User: The target is a PilZ domain-containing protein from Reinekea.

Target sequence: MDDDQRQHPRTPIKMIVQMTLDQGQGLRVETRDISNGGIGIHRPTTPVTDWCVGMKVQAKIVGLPIEGPELTLSVVNISAARIGLKIL

Starting binder: NPYELYFQRYMASLKERLESFPPDVREEIARRIEDILEEFVEDVRAIENAENYERRFFLPFLRFIGKVESLIERVARRHRRRQ

Computed backbone of the complex, before any changes:
């Protein structure tokens, strides 16, 4: 229906992301998948914060040979294992 | 265009990284990167006239990087097992 034009499939991709939460907390997470519509991360196991839909976070991909761009993301779905993020 | 600058820097860095591999491995990676690059070009072409192109560029760009990094990791792991 919505974005099943094959260009929005989720691609399983593992990248390390340095995130800064709204309160200034820093955490490092792994991506689970990336699509043209958003980023899925593995839900962190550390008790950092209560995730909620609409929460804004800053993110930078790390571990690359160059400094990655800083992104502003918004939480759009939450499950036991995955947090879905949309680029703003 | 700052994200195009990121792309250019990434590609330059990637070329340098590939020189550390044996020639046959380097060639295999390069061939597969060409396919990934074609997909990326198509993704960018689909949004090139979009109102918010600057922000929309980042996700195809991250997908491109992710696919390339995954490919390199897989190839590097394969060659370690053959030593």
């Amino acid at each position: 229906m919505d974005d099943d034009q094959r260009q929005h499939p989720r691609t399983p991709i593992k990248m390390i992301v340095q995130m800064t939460l709204d309160q200034g907390q820093g955490l490092r997470v792994e991506t689970r998948d990336i699509s043209n519509g958003g980023i899925g991360i593995h839900r962190p196991t550390t008790p950092v914060t209560d995730w909620c839909v609409g929460m804004k976070v800053q993110a930078k991909i790390v571990g690359l040979p160059i400094e990655g761009p800083e992104l502003t993301l918004s939480v759009v779905n939450i499950s036991a294992a995955r947090i879905g993020l949309k680029i703003l | 265009n700052p994200y195009e600058l990121y792309f250019q820097r990434y590609m330059a860095s990637l070329k340098e990284r590939l020189e550390s591999f044996p020639p046959d491995v380097r060639e295999e990676i390069a061939r597969r990167i060409e396919d990934i690059l074609e997909e990326f070009v198509e993704d960018v072409r689909a949004i090139e006239n979009a109102e918010n192109y600057e922000r929309r560029f980042f996700l195809p760009f991250l997908r491109f990087i992710g696919k390339v990094e995954s490919l390199i990791e897989r190839v590097a792991r394969r060659h370690r097992r053959r030593q």

All structures and effects on binding discussed here are computed, not measured. What does the binder change L59→S do?

Model: Predicted affinity decreases. L59, on the binder's third helix, rests against target N36, G37, G38, I39 and I87. The serine mutant has no reliable modelled placement, so its contacts are unknown, but a small polar side chain probably cannot cover this largely nonpolar patch. The starting binder remains the parent sequence.

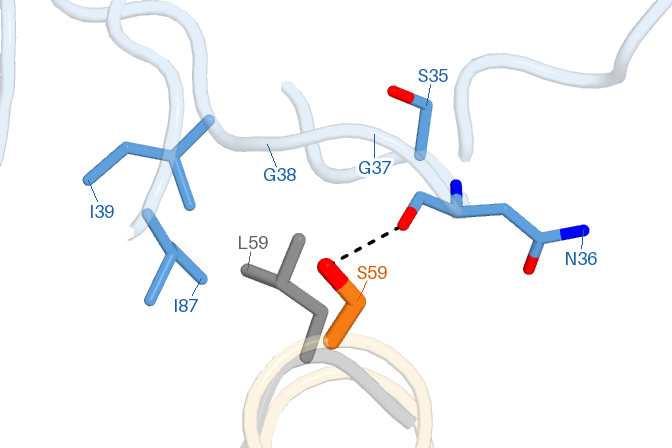
L59→S near target N36, G38, I39 and I87, with the old side chain gray, the new one orange and target residues blue. Only one of the repeated predictions is pictured each time, with dashes for its possible hydrogen bonds; the description keeps to bonds found in a majority of the models.

User: What about D43→L/I65→F?

Model: This pair lowers predicted affinity and is dropped. In the parent sequence, D43 on the second helix hydrogen-bonds to target N36, and I65 on the third touches target M15. Leucine cannot make that bond and phenylalanine needs more room, but the mutant's placement is uncertain and neither change can be singled out.

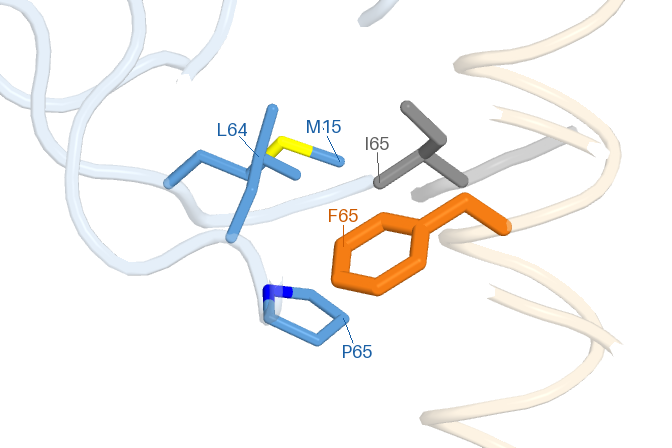
I65→F beside target M15, L64 and P65.

User: And L62→E?

Model: Predicted affinity decreases sharply, so leucine stays. Binder L62 lies against target I34 and I61. No dependable arrangement emerges with glutamate, plausibly because burying a charge between hydrophobic side chains is costly.

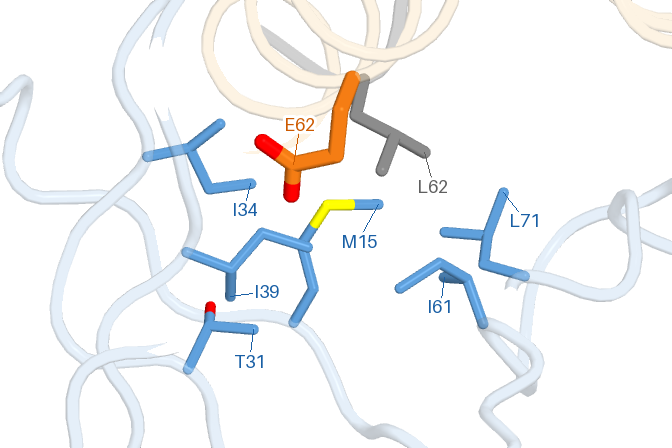
L62→E, overlaid on the parent sequence's pose, near target M15, I34 and I61.

User: How does R55→G fare?

Model: Predicted affinity increases, and this becomes the parent sequence. R55, early in the third helix, touches target L88 and hydrogen-bonds to its backbone, whereas glycine only grazes target I87. Binder L62 loses target I61, but the first helix gains contacts: Y3 meets target P69, while S13 touches target I66 and Y6 bonds to its backbone. Removing the long side chain may let the binder settle more favorably.

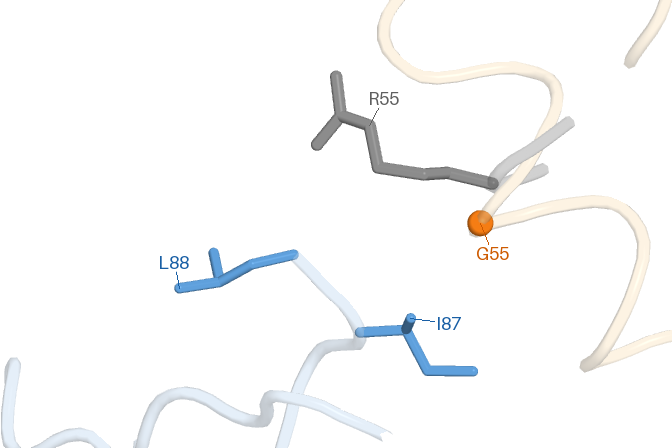
R55→G beside target I87 and L88.

User: What happens with D43→N/G66→Y?

Model: The mutant gains predicted affinity, and both changes carry forward. Asparagine preserves the hydrogen bond to target N36. Tyrosine on the third helix lies against target I13 and M15, which glycine hardly reaches. Binder R56 also gains a bond to the target N36 backbone, and L62 picks up target I61 and L64, while I65 loses target M15 and L64. The ring's added surface is a plausible cause, though it is not tested alone.

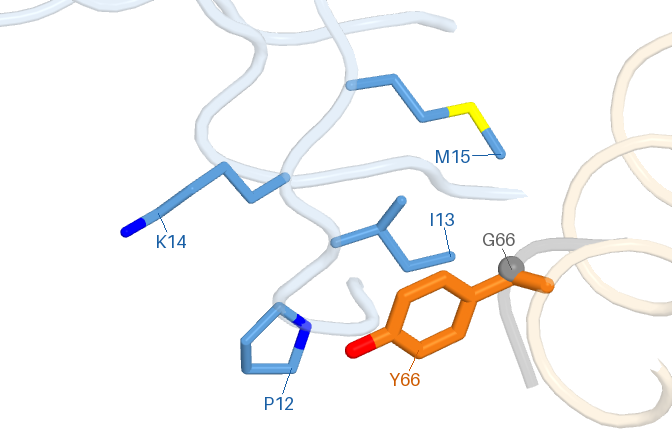
G66→Y near target P12, I13 and M15.

User: And P60→N/R63→I?

Model: Predicted affinity increases, giving a new parent sequence. Binder N60 makes fuller contact with target N36 than proline does. I63 keeps target I34 and S35 but gives up arginine's contact with I13 and its hydrogen bonds to T11 and N36. The binder also shifts, rearranging its first-helix contacts, so the gain could come from either change or from the new fit.

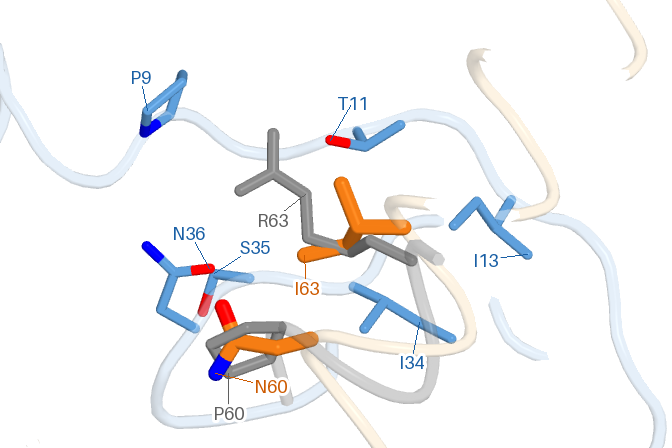
P60→N/R63→I near target T11, I34, S35 and N36.

User: What does Y3→T/S20→R do?

Model: It increases predicted affinity, and both changes join the parent sequence. Y3 on the first helix touches target I66, G68 and P69 and bonds to the E67 backbone, while threonine only brushes I66 and P69. Binder position 20 has no lasting target contact with either side chain. The contacts do not explain this gain.

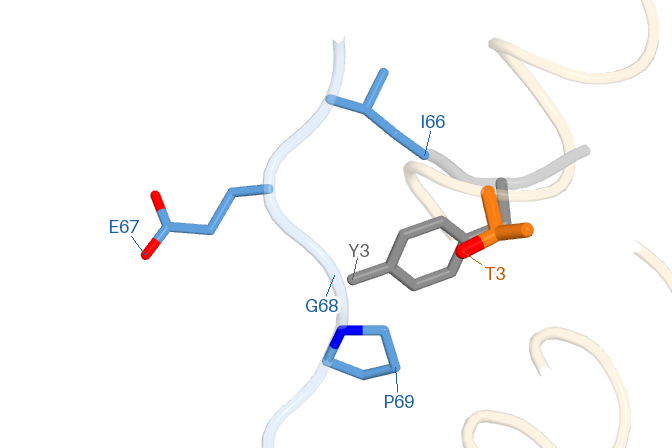
Y3→T beside target I66, E67, G68 and P69.

User: How about N43→Q/G55→M?

Model: Predicted affinity decreases, and neither change is kept. Glutamine hydrogen-bonds to target N36, which binder N43 by now hardly touches. Methionine rests on target L71 and I87, where glycine makes only glancing contact. The added contacts do not account for the loss, although bulk at position 55 may carry a cost.

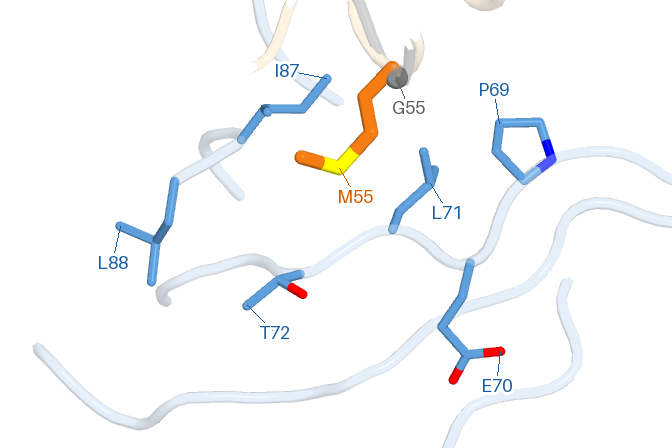
G55→M near target P69, L71 and I87.

User: What is the result of L59→F/I63→R?

Model: There is a large decrease in predicted affinity, so the parent sequence stands. Phenylalanine keeps leucine's contacts with target I34, G38 and I39 and spreads onto N36, G37, L71 and I87. Arginine regains its bond to target T11. However, binder L62 loses target M15 and I61, suggesting that the larger side chains disturb their neighbor's seating.

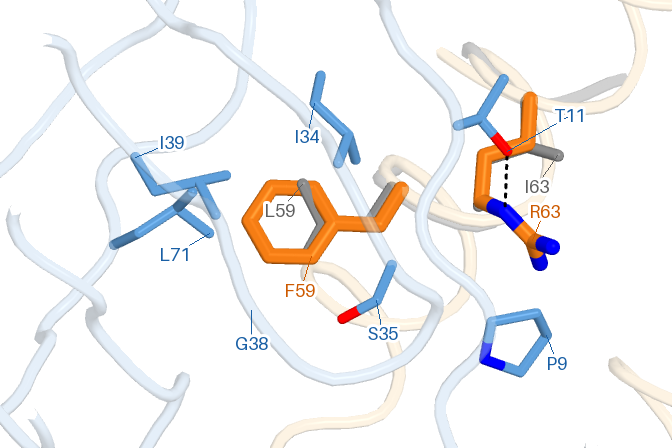
L59→F/I63→R among target T11, I34, I39 and L71.

User: And L59→I/L62→N?

Model: Predicted affinity falls steeply, and the mutant is set aside. In the parent sequence, L59 covers target I34, G38 and I39, and L62 covers target M15, I61 and L64. The mutant cannot be placed with confidence. A polar residue at 62 is a likely liability, as with glutamate, but isoleucine's different branching at 59 may contribute.

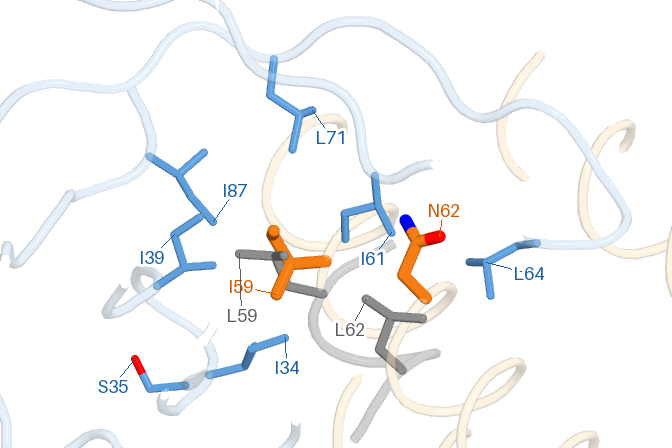
L59→I/L62→N near target I34, I39, I61 and L64.

User: What about G55→L/F58→M?

Model: This mutant shows a large decrease in predicted affinity and is not kept. Binder F58 spans target I61, L64, G68 and P69, of which methionine retains only P69. Leucine at 55 leans on target I87, the binder moves, and its loop residue N52 loses target L88. Both lost aromatic coverage and added bulk at 55 could matter.

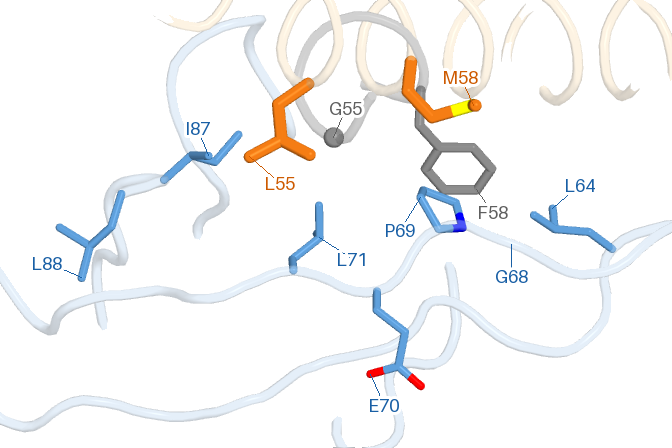
G55→L/F58→M near target L64, P69, L71 and I87.

User: What does L59→S do in the current parent sequence?

Model: Predicted affinity decreases greatly, so L59 is retained. Serine hydrogen-bonds to the backbone of target S35 and G37 but abandons leucine's contacts with I34, G38 and I39, and the binder shifts. The new bonds apparently cannot replace that hydrophobic packing.

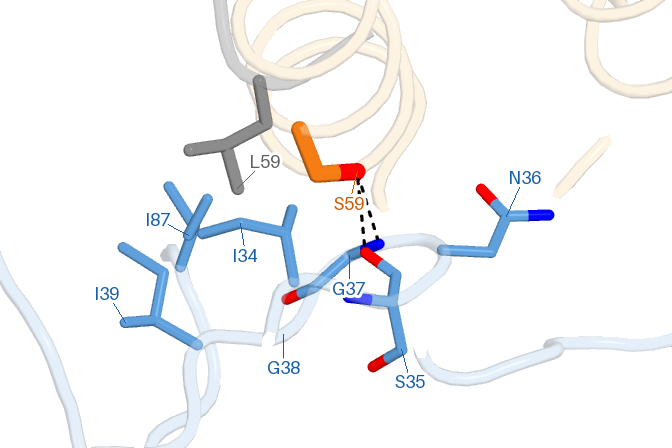
L59→S beside target I34, S35, G37 and I39.

User: How does N60→L/I63→Q compare?

Model: Predicted affinity is about the same, and the parent sequence stays. Leucine touches target N36, as asparagine does. Glutamine keeps target I34 and S35, reaches I13, and hydrogen-bonds to T11 and N36. Those bonds may only repay the cost of taking polar groups out of water, or the two changes may offset each other.

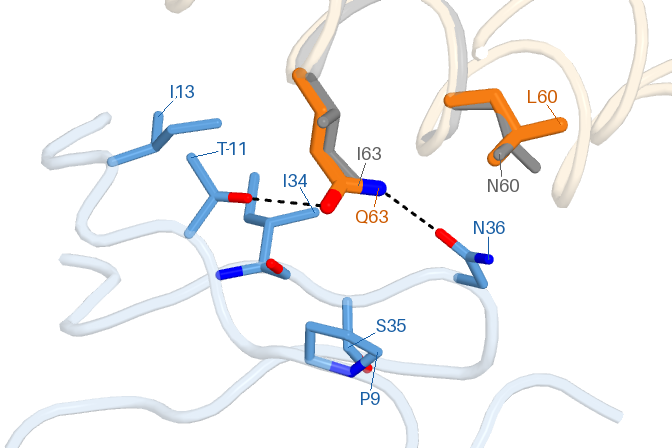
N60→L/I63→Q near target T11, I34, S35 and N36.

User: And I63→L alone?

Model: It sharply decreases predicted affinity and is discarded. Leucine keeps isoleucine's contacts with target I34 and S35 and adds T11 and N36, but binder L62 loses target I61 and binder Y66 loses target P12. Since the two side chains are similarly hydrophobic, shape probably matters here, perhaps through its effect on these neighbors.

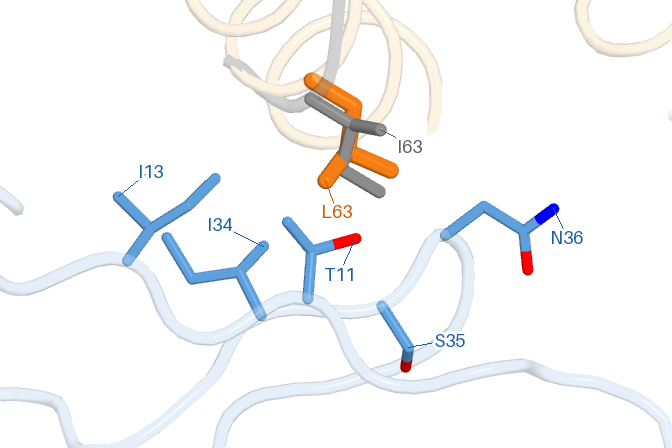
I63→L beside target T11, I34, S35 and N36.

User: What about L62→I?

Model: Predicted affinity hardly moves, and L62 stays. Isoleucine still meets target M15 and I61, trading L64 for I13 and I34. This hydrophobic patch seems to accept either branching pattern at this size.

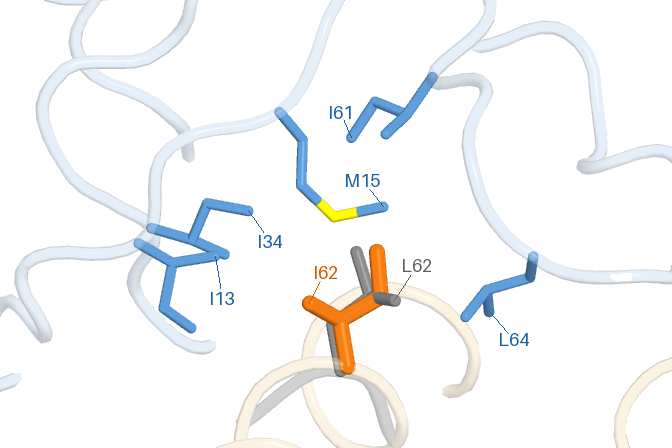
L62→I among target I13, M15, I34, I61 and L64.

User: What does N43→Q do by itself?

Model: It leaves predicted affinity essentially unchanged and is not adopted. The longer side chain turns a faint contact with target N36 into a hydrogen bond, without evident benefit. This points to methionine as the likely cause of the loss in N43→Q/G55→M.

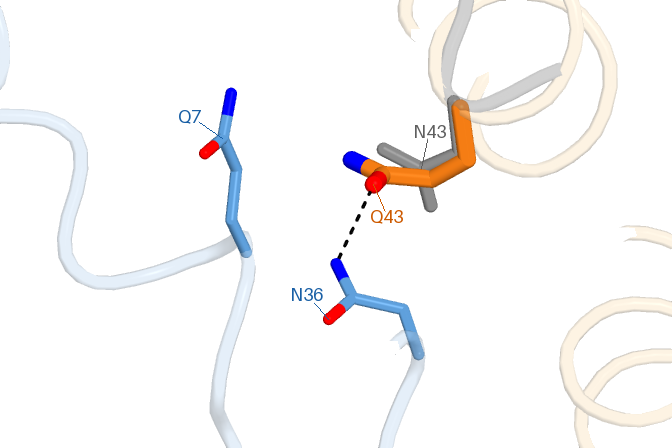
N43→Q near target Q7 and N36.

User: How does L62→W/Y66→V fare?

Model: Predicted affinity drops a long way, so the parent sequence holds. Tryptophan keeps target M15 and I61 but exchanges L64 for L71. Valine touches target I13 and M15, whereas tyrosine covers T11, P12 and I13. The binder shifts, and its N52 loses the bond to the target L88 backbone. Crowding at 62, reduced coverage at 66, or both may be responsible.

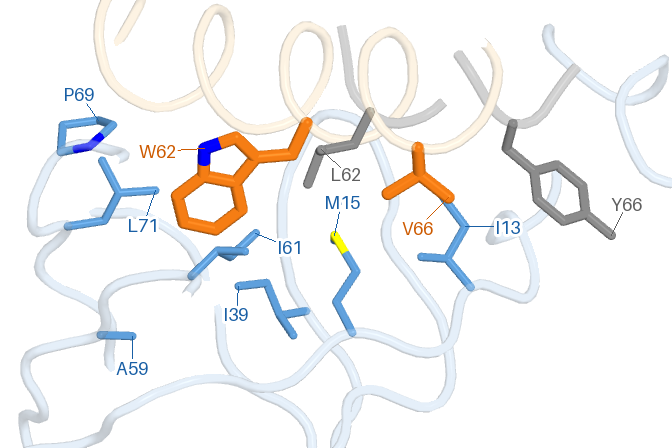
L62→W/Y66→V near target I13, M15, I61 and L71.

User: And R56→T/F58→T?

Model: Predicted affinity decreases, and the pair is dropped. T56 preserves arginine's bond to the target N36 backbone but loses I87. T58 keeps only target P69 from phenylalanine's broad footprint, and the binder repositions. As with methionine at 58, losing the ring is a plausible cause, though neither mutant isolates it.

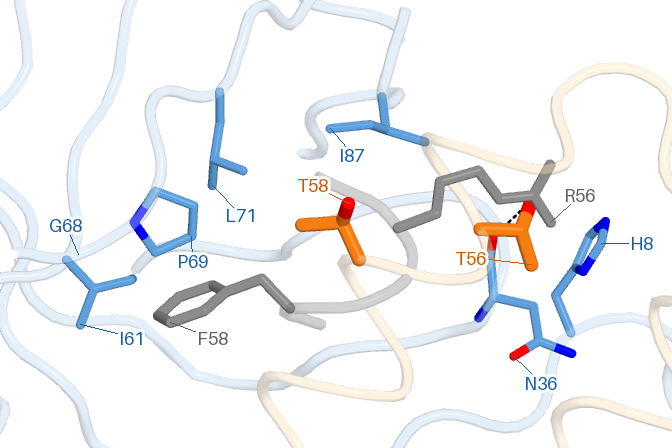
R56→T/F58→T near target N36, I61, P69 and I87.

User: What happens with N43→L?

Model: Predicted affinity stays level, and N43 remains. Both side chains only skim target N36, so a polar group at this second-helix position appears dispensable in this parent sequence.

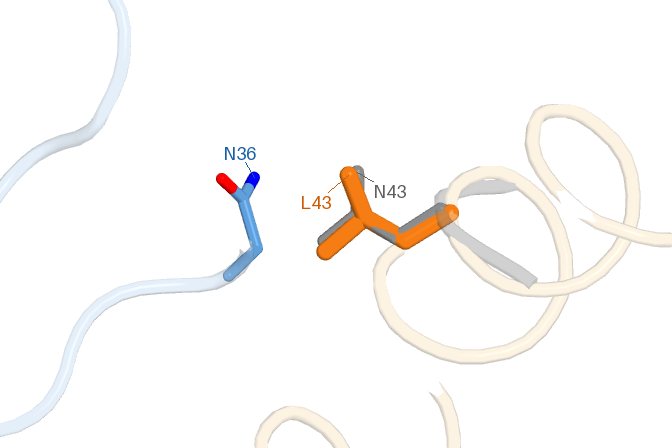
N43→L beside target N36.

User: Which design is best overall?

Model: It is the one carrying Y3→T/S20→R/D43→N/R55→G/P60→N/R63→I/G66→Y. Its predicted affinity is far higher than that of the starting binder, and its interface is modelled with confidence.

Final binder: NPTELYFQRYMASLKERLERFPPDVREEIARRIEDILEEFVENVRAIENAENYEGRFFLNFLIFIYKVESLIERVARRHRRRQ

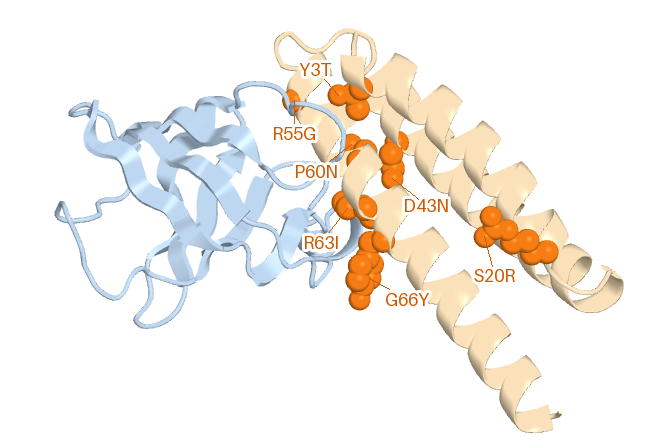
The final complex, with the target pale blue, the binder pale orange and side chains that differ from the start as orange spheres.

User: What does this target want from a binder?

Model: The predictions favor a closely fitted hydrophobic face on the binder's third helix. At its center are phenylalanine at 58 against target I61, L64, G68 and P69, leucine at 59 against target I34, G38 and I39, and leucine or isoleucine at 62 against target M15 and I61. Isoleucine at 63 covers target I34 and S35, with glutamine tolerated alongside N60→L, and tyrosine at 66 covers target T11 to I13. The support for both aromatic residues comes only from paired changes.

Around this core, binder N52 and R56 bond to the backbone of target L88 and N36 respectively, and binder Y6 rests on target P65 and I66. Glycine is favored at 55, while 43 accepts asparagine, glutamine or leucine.

The predictions disfavor serine at 59, glutamate at 62, leucine at 63 and large side chains at 55. Paired changes also cast doubt on phenylalanine or isoleucine at 59, and on asparagine or tryptophan at 62. Extra hydrogen bonds or contacts do not reliably raise predicted affinity, so preserving the fit of the hydrophobic core comes first.